# An antibody Fv against a Streptomyces ArsR family regulator

The starting design was an antibody Fv set against an ArsR family transcriptional regulator from an unclassified Streptomyces. CDR-H1 and CDR-H2 lay along a target helix, while CDR-H3 and the light chain met the neighbouring strands and their connecting turn. All structures and binding effects described here were computed, and none was measured.

Target sequence: MALLIGTGRARIMRALEMPKTTTAVAQSLGLAKSTVSQHLVVLTSAGIVWRQRLGGRVFYQLDHSGFALLEQLGD

Starting design: VH: EVQLQQSGPELVKPGASVKVSCKASGYTSDTDFVYWVKQSHGKSLEWIGYIVPLVSGGSYNQKFKGKATLTVDKSSSTAFMHLNSLTSEDSAVYYCARDVQSDDYVDEYWGQGTSVTVSS VL: DIVLTQSPASLAVSLGQRATISCKASQSLELVGGSALNWYQQKPGQPPKLLIYAGSTLASAIPARFSGSGSGTDFTLNIHPVQEEDAATYYCQQDYKRPVTFGGGTKLEIK

The two are predicted to dock like this:
Amino acid sequence: MALLIGTGRARIMRALEMPKTTTAVAQSLGLAKSTVSQHLVVLTSAGIVWRQRLGGRVFYQLDHSGFALLEQLGD
Amino acid sequence: EVQLQQSGPELVKPGASVKVSCKASGYTSDTDFVYWVKQSHGKSLEWIGYIVPLVSGGSYNQKFKGKATLTVDKSSSTAFMHLNSLTSEDSAVYYCARDVQSDDYVDEYWGQGTSVTVSS
Amino acid sequence: DIVLTQSPASLAVSLGQRATISCKASQSLELVGGSALNWYQQKPGQPPKLLIYAGSTLASAIPARFSGSGSGTDFTLNIHPVQEEDAATYYCQQDYKRPVTFGGGTKLEIK
Repeated sequence: MALLIGTGRARIMRALEMPKTTTAVAQSLGLAKSTVSQHLVVLTSAGIVWRQRLGGRVFYQLDHSGFALLEQLGD
Repeated sequence: EVQLQQSGPELVKPGASVKVSCKASGYTSDTDFVYWVKQSHGKSLEWIGYIVPLVSGGSYNQKFKGKATLTVDKSSSTAFMHLNSLTSEDSAVYYCARDVQSDDYVDEYWGQGTSVTVSS
Repeated sequence: DIVLTQSPASLAVSLGQRATISCKASQSLELVGGSALNWYQQKPGQPPKLLIYAGSTLASAIPARFSGSGSGTDFTLNIHPVQEEDAATYYCQQDYKRPVTFGGGTKLEIK
């Protein structure tokens, strides 16, 4: 399971245990915003991350399946 | 400025299939979300699902699984919705909508709608 | 699915007066940073147009005479003063969880 997601996406999933914007995730992990954006799109399309418009901005957070997967990965 | 142009009206017989197109012009990204919405005459709106060009994949409302198939052609900036096994209940106006995101902000654009009429 | 119940189904309001539209959700729509409840305007023959997102935030280029309020399960769209171009159908919409759902709509007519 972890091998299919990749290390970068696993780090992003851990950052999203609380809702965050793309910018906040990028700052939290020291990653480029464009890299984070692409990972967030993949995770959202897979149903692992929930995307919503709040306060004029877009926020991301783990969906139920995302929490379950993160539990299996450990760390 | 982004504009979405949908294909023209469809008049079809029960049991047929239809493919509705939604072509984007202006600045767009493969990370944009493209949504599809159904509106039966005089009724509310129903989300069908979305597709994202980057992964050529997305998510469906369970009600429309098996009925609708969403695809995208990135080279032409065109999203497609295929409806199969049409019945009179599929008669509706179908909209595409696109979320164009820049950093943490998003602008929402809508196509003009495509009327699908399934006549007995 | 989350059910959104709008009331009234239709209303007629005099030019310059206040129109008030209610949306009640079958469960709370509250998230960190706001309510997952949006308002759309739709005129005949046109696609929906986003007015309000996150419960109360005006979308780009939307006049201040539109306002959204409420939280939890109870939300309100207000239009004051009502103008002739406001004749339309108004929908609430939740994006709290999948599937995304809409209210049944409220038709506003100008007397």

Binder residues carry the prefix H: or L: for the heavy or light chain, and target residues have no prefix. Numbering is sequential along each chain.

## The helix and the CDR-H3 tip

Round 1 tried H:T31D + L:K97H. H:T31 had rested on V41, and L:K97 had grazed W50. The variant ranked lower than the starting design, which remained the baseline. H:D31 hydrogen-bonded to S37 instead of packing on V41, L:H97 stayed marginal, and H:Q101 lost its hydrogen bond to Y60. The new polar contact may not have repaid those losses, though neither substitution was tested alone.

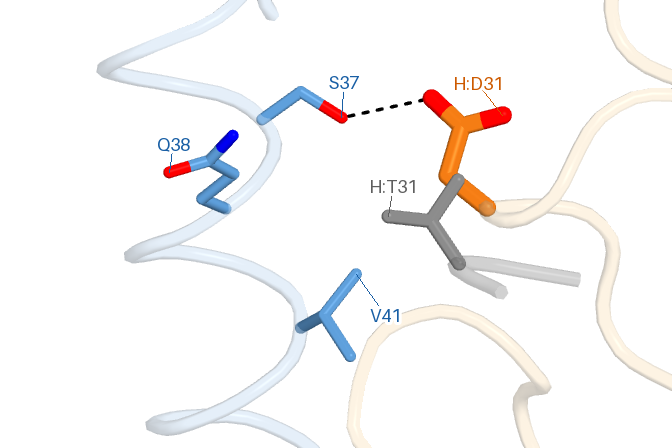
H:T31D, with the old side chain in gray, the new one in orange and target S37, Q38 and V41 in blue. Each close-up shows one of several predicted models, with close polar atoms joined by dashes; the discussion ignores those that don't recur across predictions.

Round 2 combined H:D104Y + L:T57W + L:R98E. H:D104 had hydrogen-bonded to T21, T23 and the backbone of T22 and T23, while pairing its own backbone with V58. L:T57 had brushed G55, and L:R98 had leaned on W50. A large predicted loss followed. The variant could not be placed reliably, so its contacts were unknown. Aspartate suits the exposed backbone amides at the start of a helix, and removing it was one plausible cause.

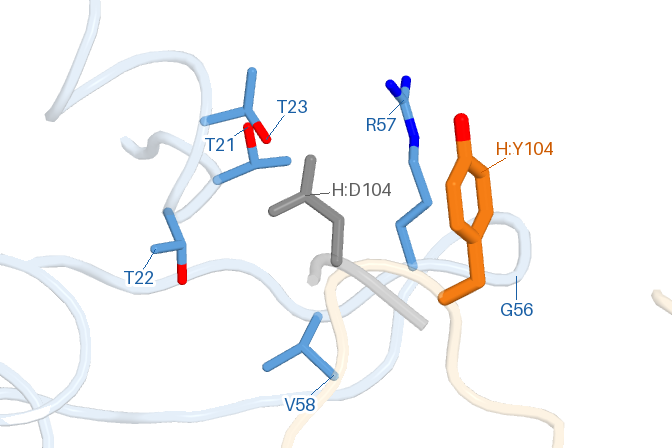
H:D104Y, laid onto the earlier design's pose, with target T21, T22, T23, G56, R57 and V58.

## CDR-L1 and the strand surface

Round 3 introduced L:L31F + L:V32L + L:K97R. L:L31 had touched Q52 and L54, L:V32 had met P19, and L:K97 had sat at the edge of W50. This design ranked higher and became the baseline. L:F31 additionally reached P19, F59 and Q61, L:L32 added F59, and L:R97 only skimmed W50 and H64. The larger hydrophobic side chains probably covered the P19 and F59 patch better, although the gain belonged to the whole set.

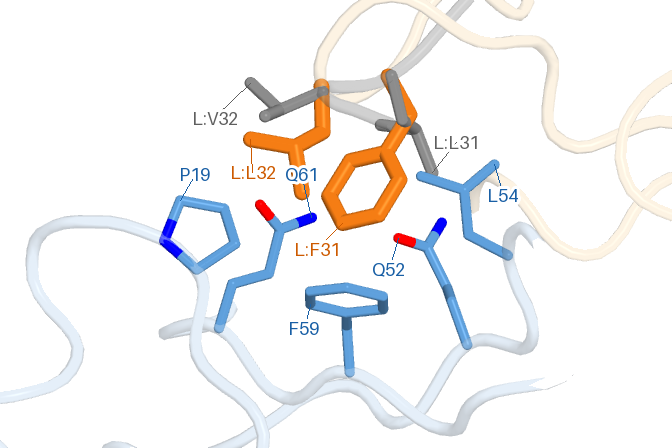
L:L31F + L:V32L with target P19, Q52, L54, F59 and Q61.

Round 4 tested H:T31K + L:F31L, changing the threonine on V41 and the ring spread over that patch. The ranking was essentially unchanged, and the baseline stayed. L:L31 reached only Q52 and L54, whereas H:K31 hydrogen-bonded to S37 and lay against Q38 and V41. Added helix contact may have offset the reduced strand coverage, or both effects may have been small.

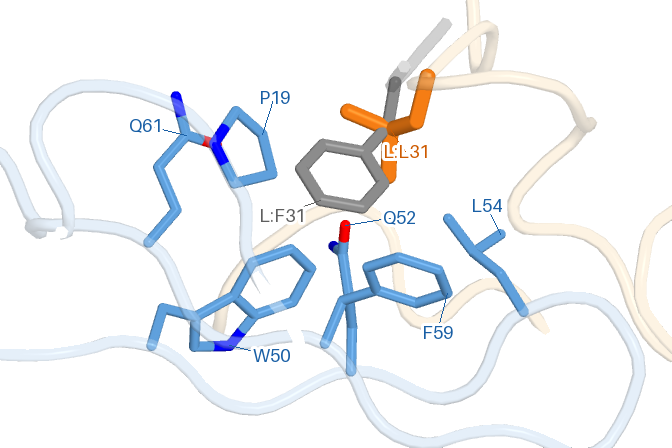
L:F31L with target P19, W50, Q52, L54, F59 and Q61.

## Polar and aromatic contacts around the centre

Round 5 made H:D104S + L:D95G. H:D104 had held the T21 to T23 segment, and L:D95 had formed backbone hydrogen bonds to W50 and Q52. The pair ranked far lower and was dropped. L:G95 kept those backbone bonds, but H:S104 merely grazed G56, and H:Q101 and H:Y105 lost contacts too. This suggested that serine, shorter and uncharged, could not anchor the CDR-H3 tip.

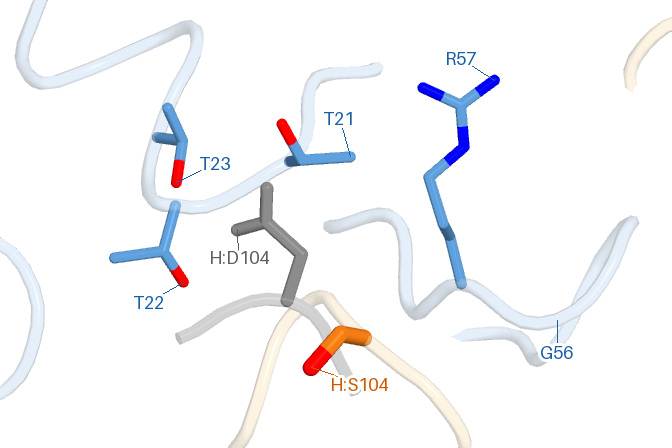
H:D104S with target T21, T22, T23, G56 and R57.

Round 6 brought H:F33K + H:Y50L + L:L32V. H:F33 had lain against T44 and R51, H:Y50 had bonded to the T44 backbone, and L:L32 had covered P19 and F59. The predicted loss was large, so the baseline held. No dependable pose emerged to explain it. Lysine near R51 could have been repelled, but the other substitutions also removed contacting atoms.

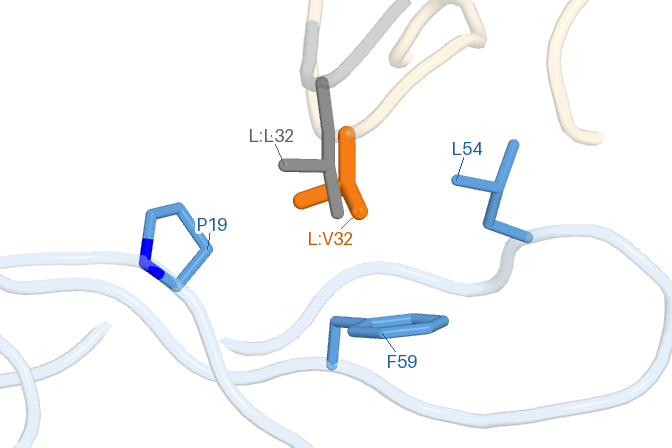
L:L32V with target P19, L54 and F59.

## Beside Q52 and W50

Round 7 changed a residue that had scarcely reached Q52, through L:A36V. The result was a predicted gain, and the substitution was carried forward. L:V36 packed against Q52 and H:D99 settled against R53, although L:Y96 lost a backbone bond to W50. Valine's extra methyl groups likely filled space that alanine had left open.

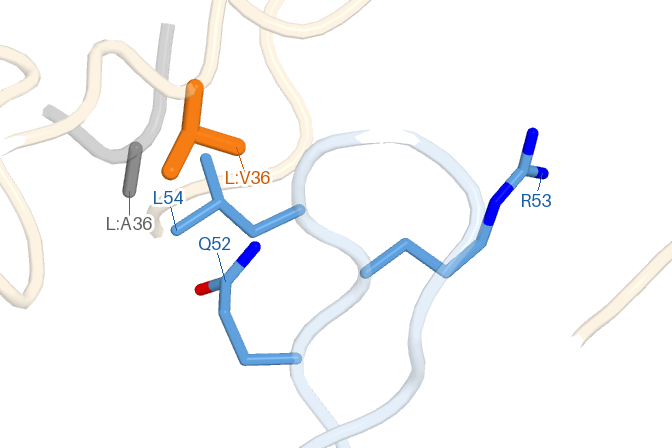
L:A36V with target Q52, R53 and L54.

Round 8 paired H:G58H + L:R98Y, at a glycine just touching S45 and an arginine lying on W50. The variant ranked about level with the baseline and was not kept. H:H58 remained peripheral, and L:Y98 also lay on W50. An aromatic ring apparently offered little over arginine there.

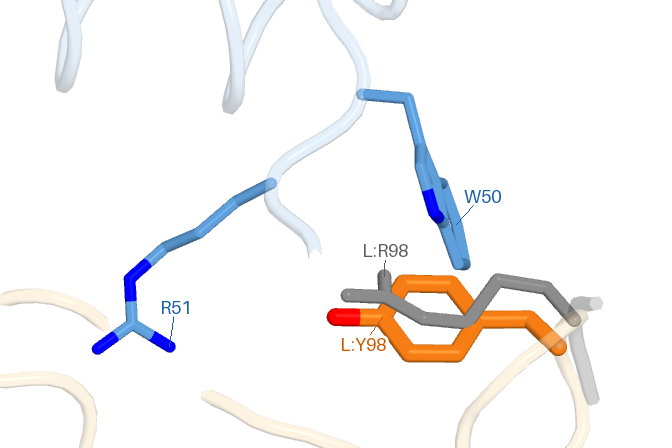
L:R98Y with target W50 and R51.

## CDR-H2 along the helix

Round 9 applied H:V52I + L:R98G, whose original residues had contacted V41 and W50, respectively. It ranked higher, and both substitutions entered the baseline. H:I52 still sat on V41, L:G98 had no persistent target contact, and L:F31 let go of Q61. The contacts did not explain the gain. Isoleucine may have fitted more snugly, or glycine may have relaxed CDR-L3.

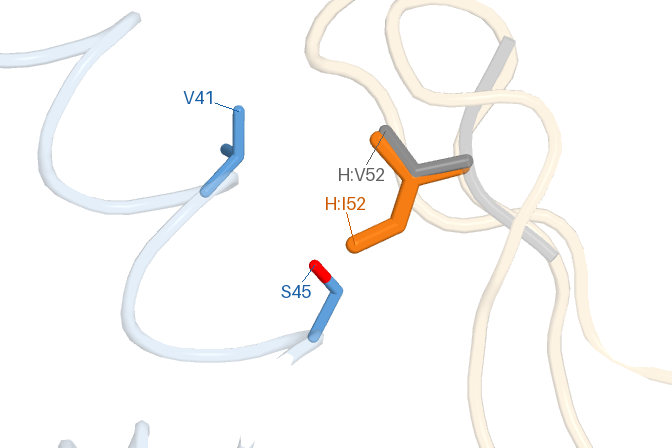
H:V52I with target V41 and S45.

Round 10 tried H:V55L + L:N38L. H:V55 had rested on V42, and L:N38 had lightly touched R53. A predicted loss left the baseline in place. H:L55 reached both V41 and V42, and L:L38 stayed near R53, but L:D95 lost a hydrogen bond to Q52. A nonpolar group beside this polar network may have cost more than the extra helix packing returned.

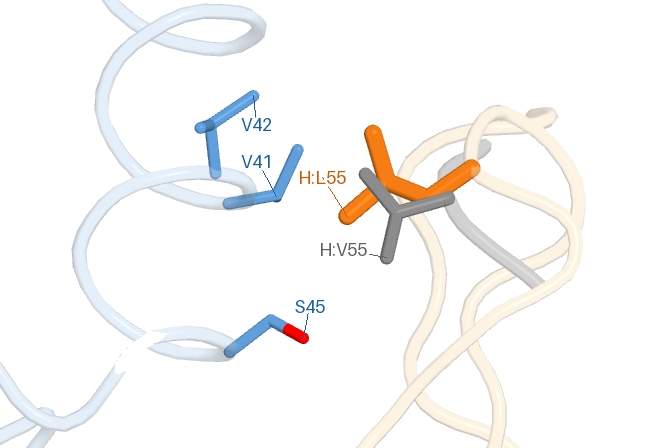
H:V55L with target V41, V42 and S45.

Round 11 made H:G57S, at a glycine with no lasting target contact. The ranking hardly moved, and glycine was retained. H:S57 only brushed S45, probably too lightly to matter.

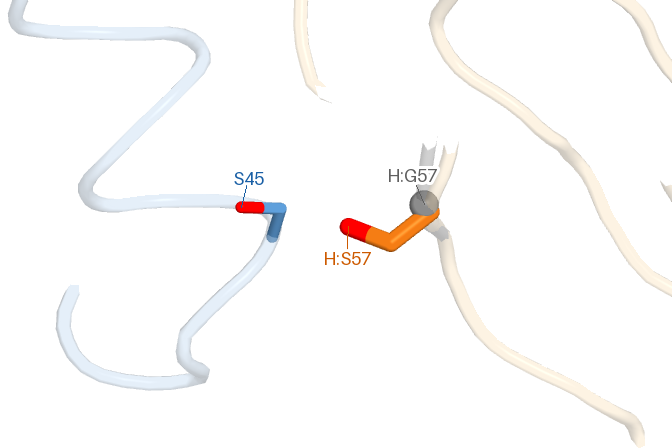
H:G57S with target S45.

## CDR-L1 near L54

Round 12 tested L:S35N, where serine had made glancing contact with L54. Neither a gain nor a loss was predicted, and the baseline stood. Asparagine touched L54 just as faintly, consistent with a position on the rim.

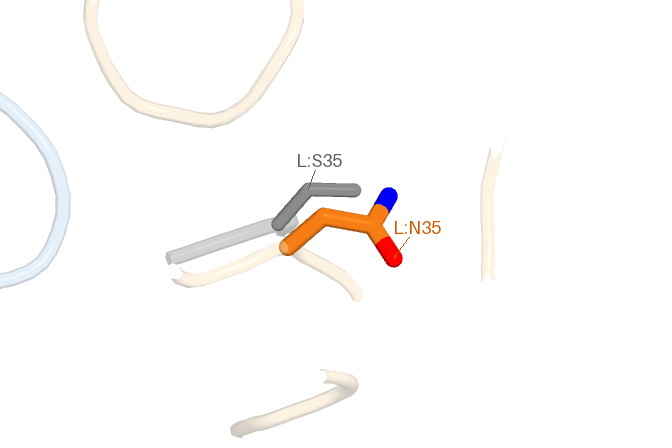
L:S35N, with no target residue close enough to be drawn.

Round 13 combined L:F31L + L:V36A. L:F31 had spanned P19, W50, Q52, L54 and F59, while L:V36 had pressed on Q52. This variant ranked far lower and was set aside. L:L31 kept only Q52 and L54, L:A36 barely reached L54, and L:L32 came away from P19 and F59. Because L:F31L had been tolerated alongside H:T31K in round 4, the ring's value seemed to depend on context. Here, shrinking both side chains probably loosened the loop.

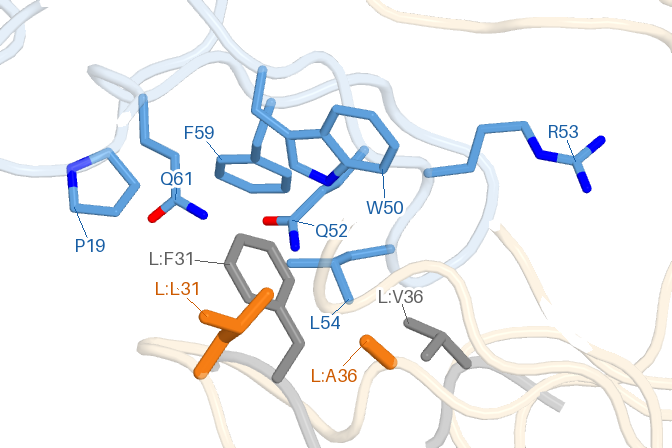
L:F31L + L:V36A with target P19, W50, Q52, R53, L54, F59 and Q61.

## The strand arginines and the glycine turn

Round 14 introduced H:D99L + L:A54L. H:D99 had formed salt bridges with R51 and R53, and L:A54 had skimmed target L54 and G55. The outcome was a large predicted loss, and neither was kept. L:L54 packed against those same neighbours, but H:L99 hardly touched the arginines. Hydrogen bonds from H:Y35 to R51 and from L:D95 to Q52 also disappeared. Removing the arginines' shared countercharge was the likeliest cause.

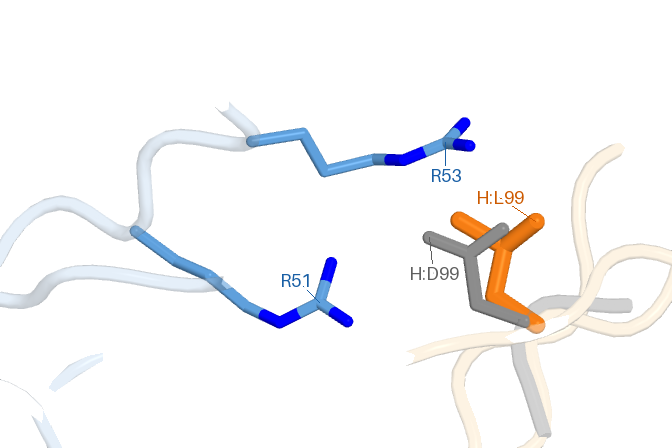
H:D99L with target R51 and R53.

Round 15 made L:Y53W + L:P99R. The framework residue L:Y53 had lain on G55, while L:P99 had made no stable target contact. The design ranked higher and became the baseline. L:W53 covered R53, G55 and G56, and L:R99 stayed off the target. L:R97 gained a backbone bond to Q52 and H:D99 packed against R51, while H:V106 left R53. A glycine turn exposes backbone that plausibly suits a broad indole ring, though replacing proline may also have helped by reshaping CDR-L3.

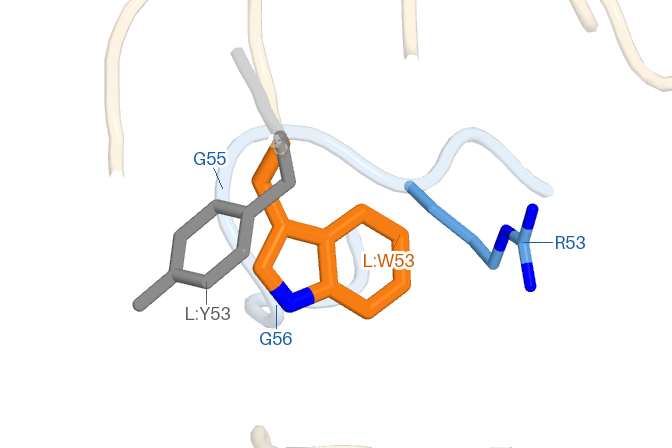
L:Y53W with target R53, G55 and G56.

## The whole interface

The round 15 design was the best overall and ranked far higher than the start, with a confidently predicted interface. It carried H:V52I + L:L31F + L:V32L + L:A36V + L:Y53W + L:K97R + L:R98G + L:P99R.

Final design: VH: EVQLQQSGPELVKPGASVKVSCKASGYTSDTDFVYWVKQSHGKSLEWIGYIIPLVSGGSYNQKFKGKATLTVDKSSSTAFMHLNSLTSEDSAVYYCARDVQSDDYVDEYWGQGTSVTVSS VL: DIVLTQSPASLAVSLGQRATISCKASQSLEFLGGSVLNWYQQKPGQPPKLLIWAGSTLASAIPARFSGSGSGTDFTLNIHPVQEEDAATYYCQQDYRGRVTFGGGTKLEIK

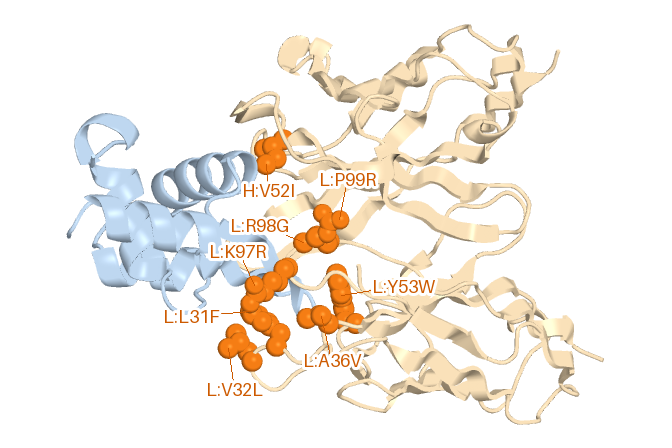
The final complex, with the target in pale blue, the binder in pale orange and side chains that differ from the start as orange spheres.

The predictions favored an acidic centre with hydrophobic packing on either side. In the final model, H:D99 paired with R51 and R53, supported by H:E108 and L:D95 at R53 and by H:F33, H:Y35 and H:Q101 at R51. H:D104 held the T21 to T23 segment, and H:D103 paired with K33. On the strands and turn, the favored designs had an aromatic L:F31, aliphatic L:L32 and L:V36, and a broad ring at L:W53. On the helix, aliphatic H:I52, H:L54 and H:V55 covered V41 and V42.

The predictions disfavored combinations that removed the aspartate at H:D99 or H:D104, replaced the aromatics at H:F33 and H:Y50, or shrank L:F31 and L:V36 together. The pairs containing H:T31D and H:V55L also ranked lower, and larger side chains at the rim positions H:G57, H:G58 and L:S35 brought no predicted benefit.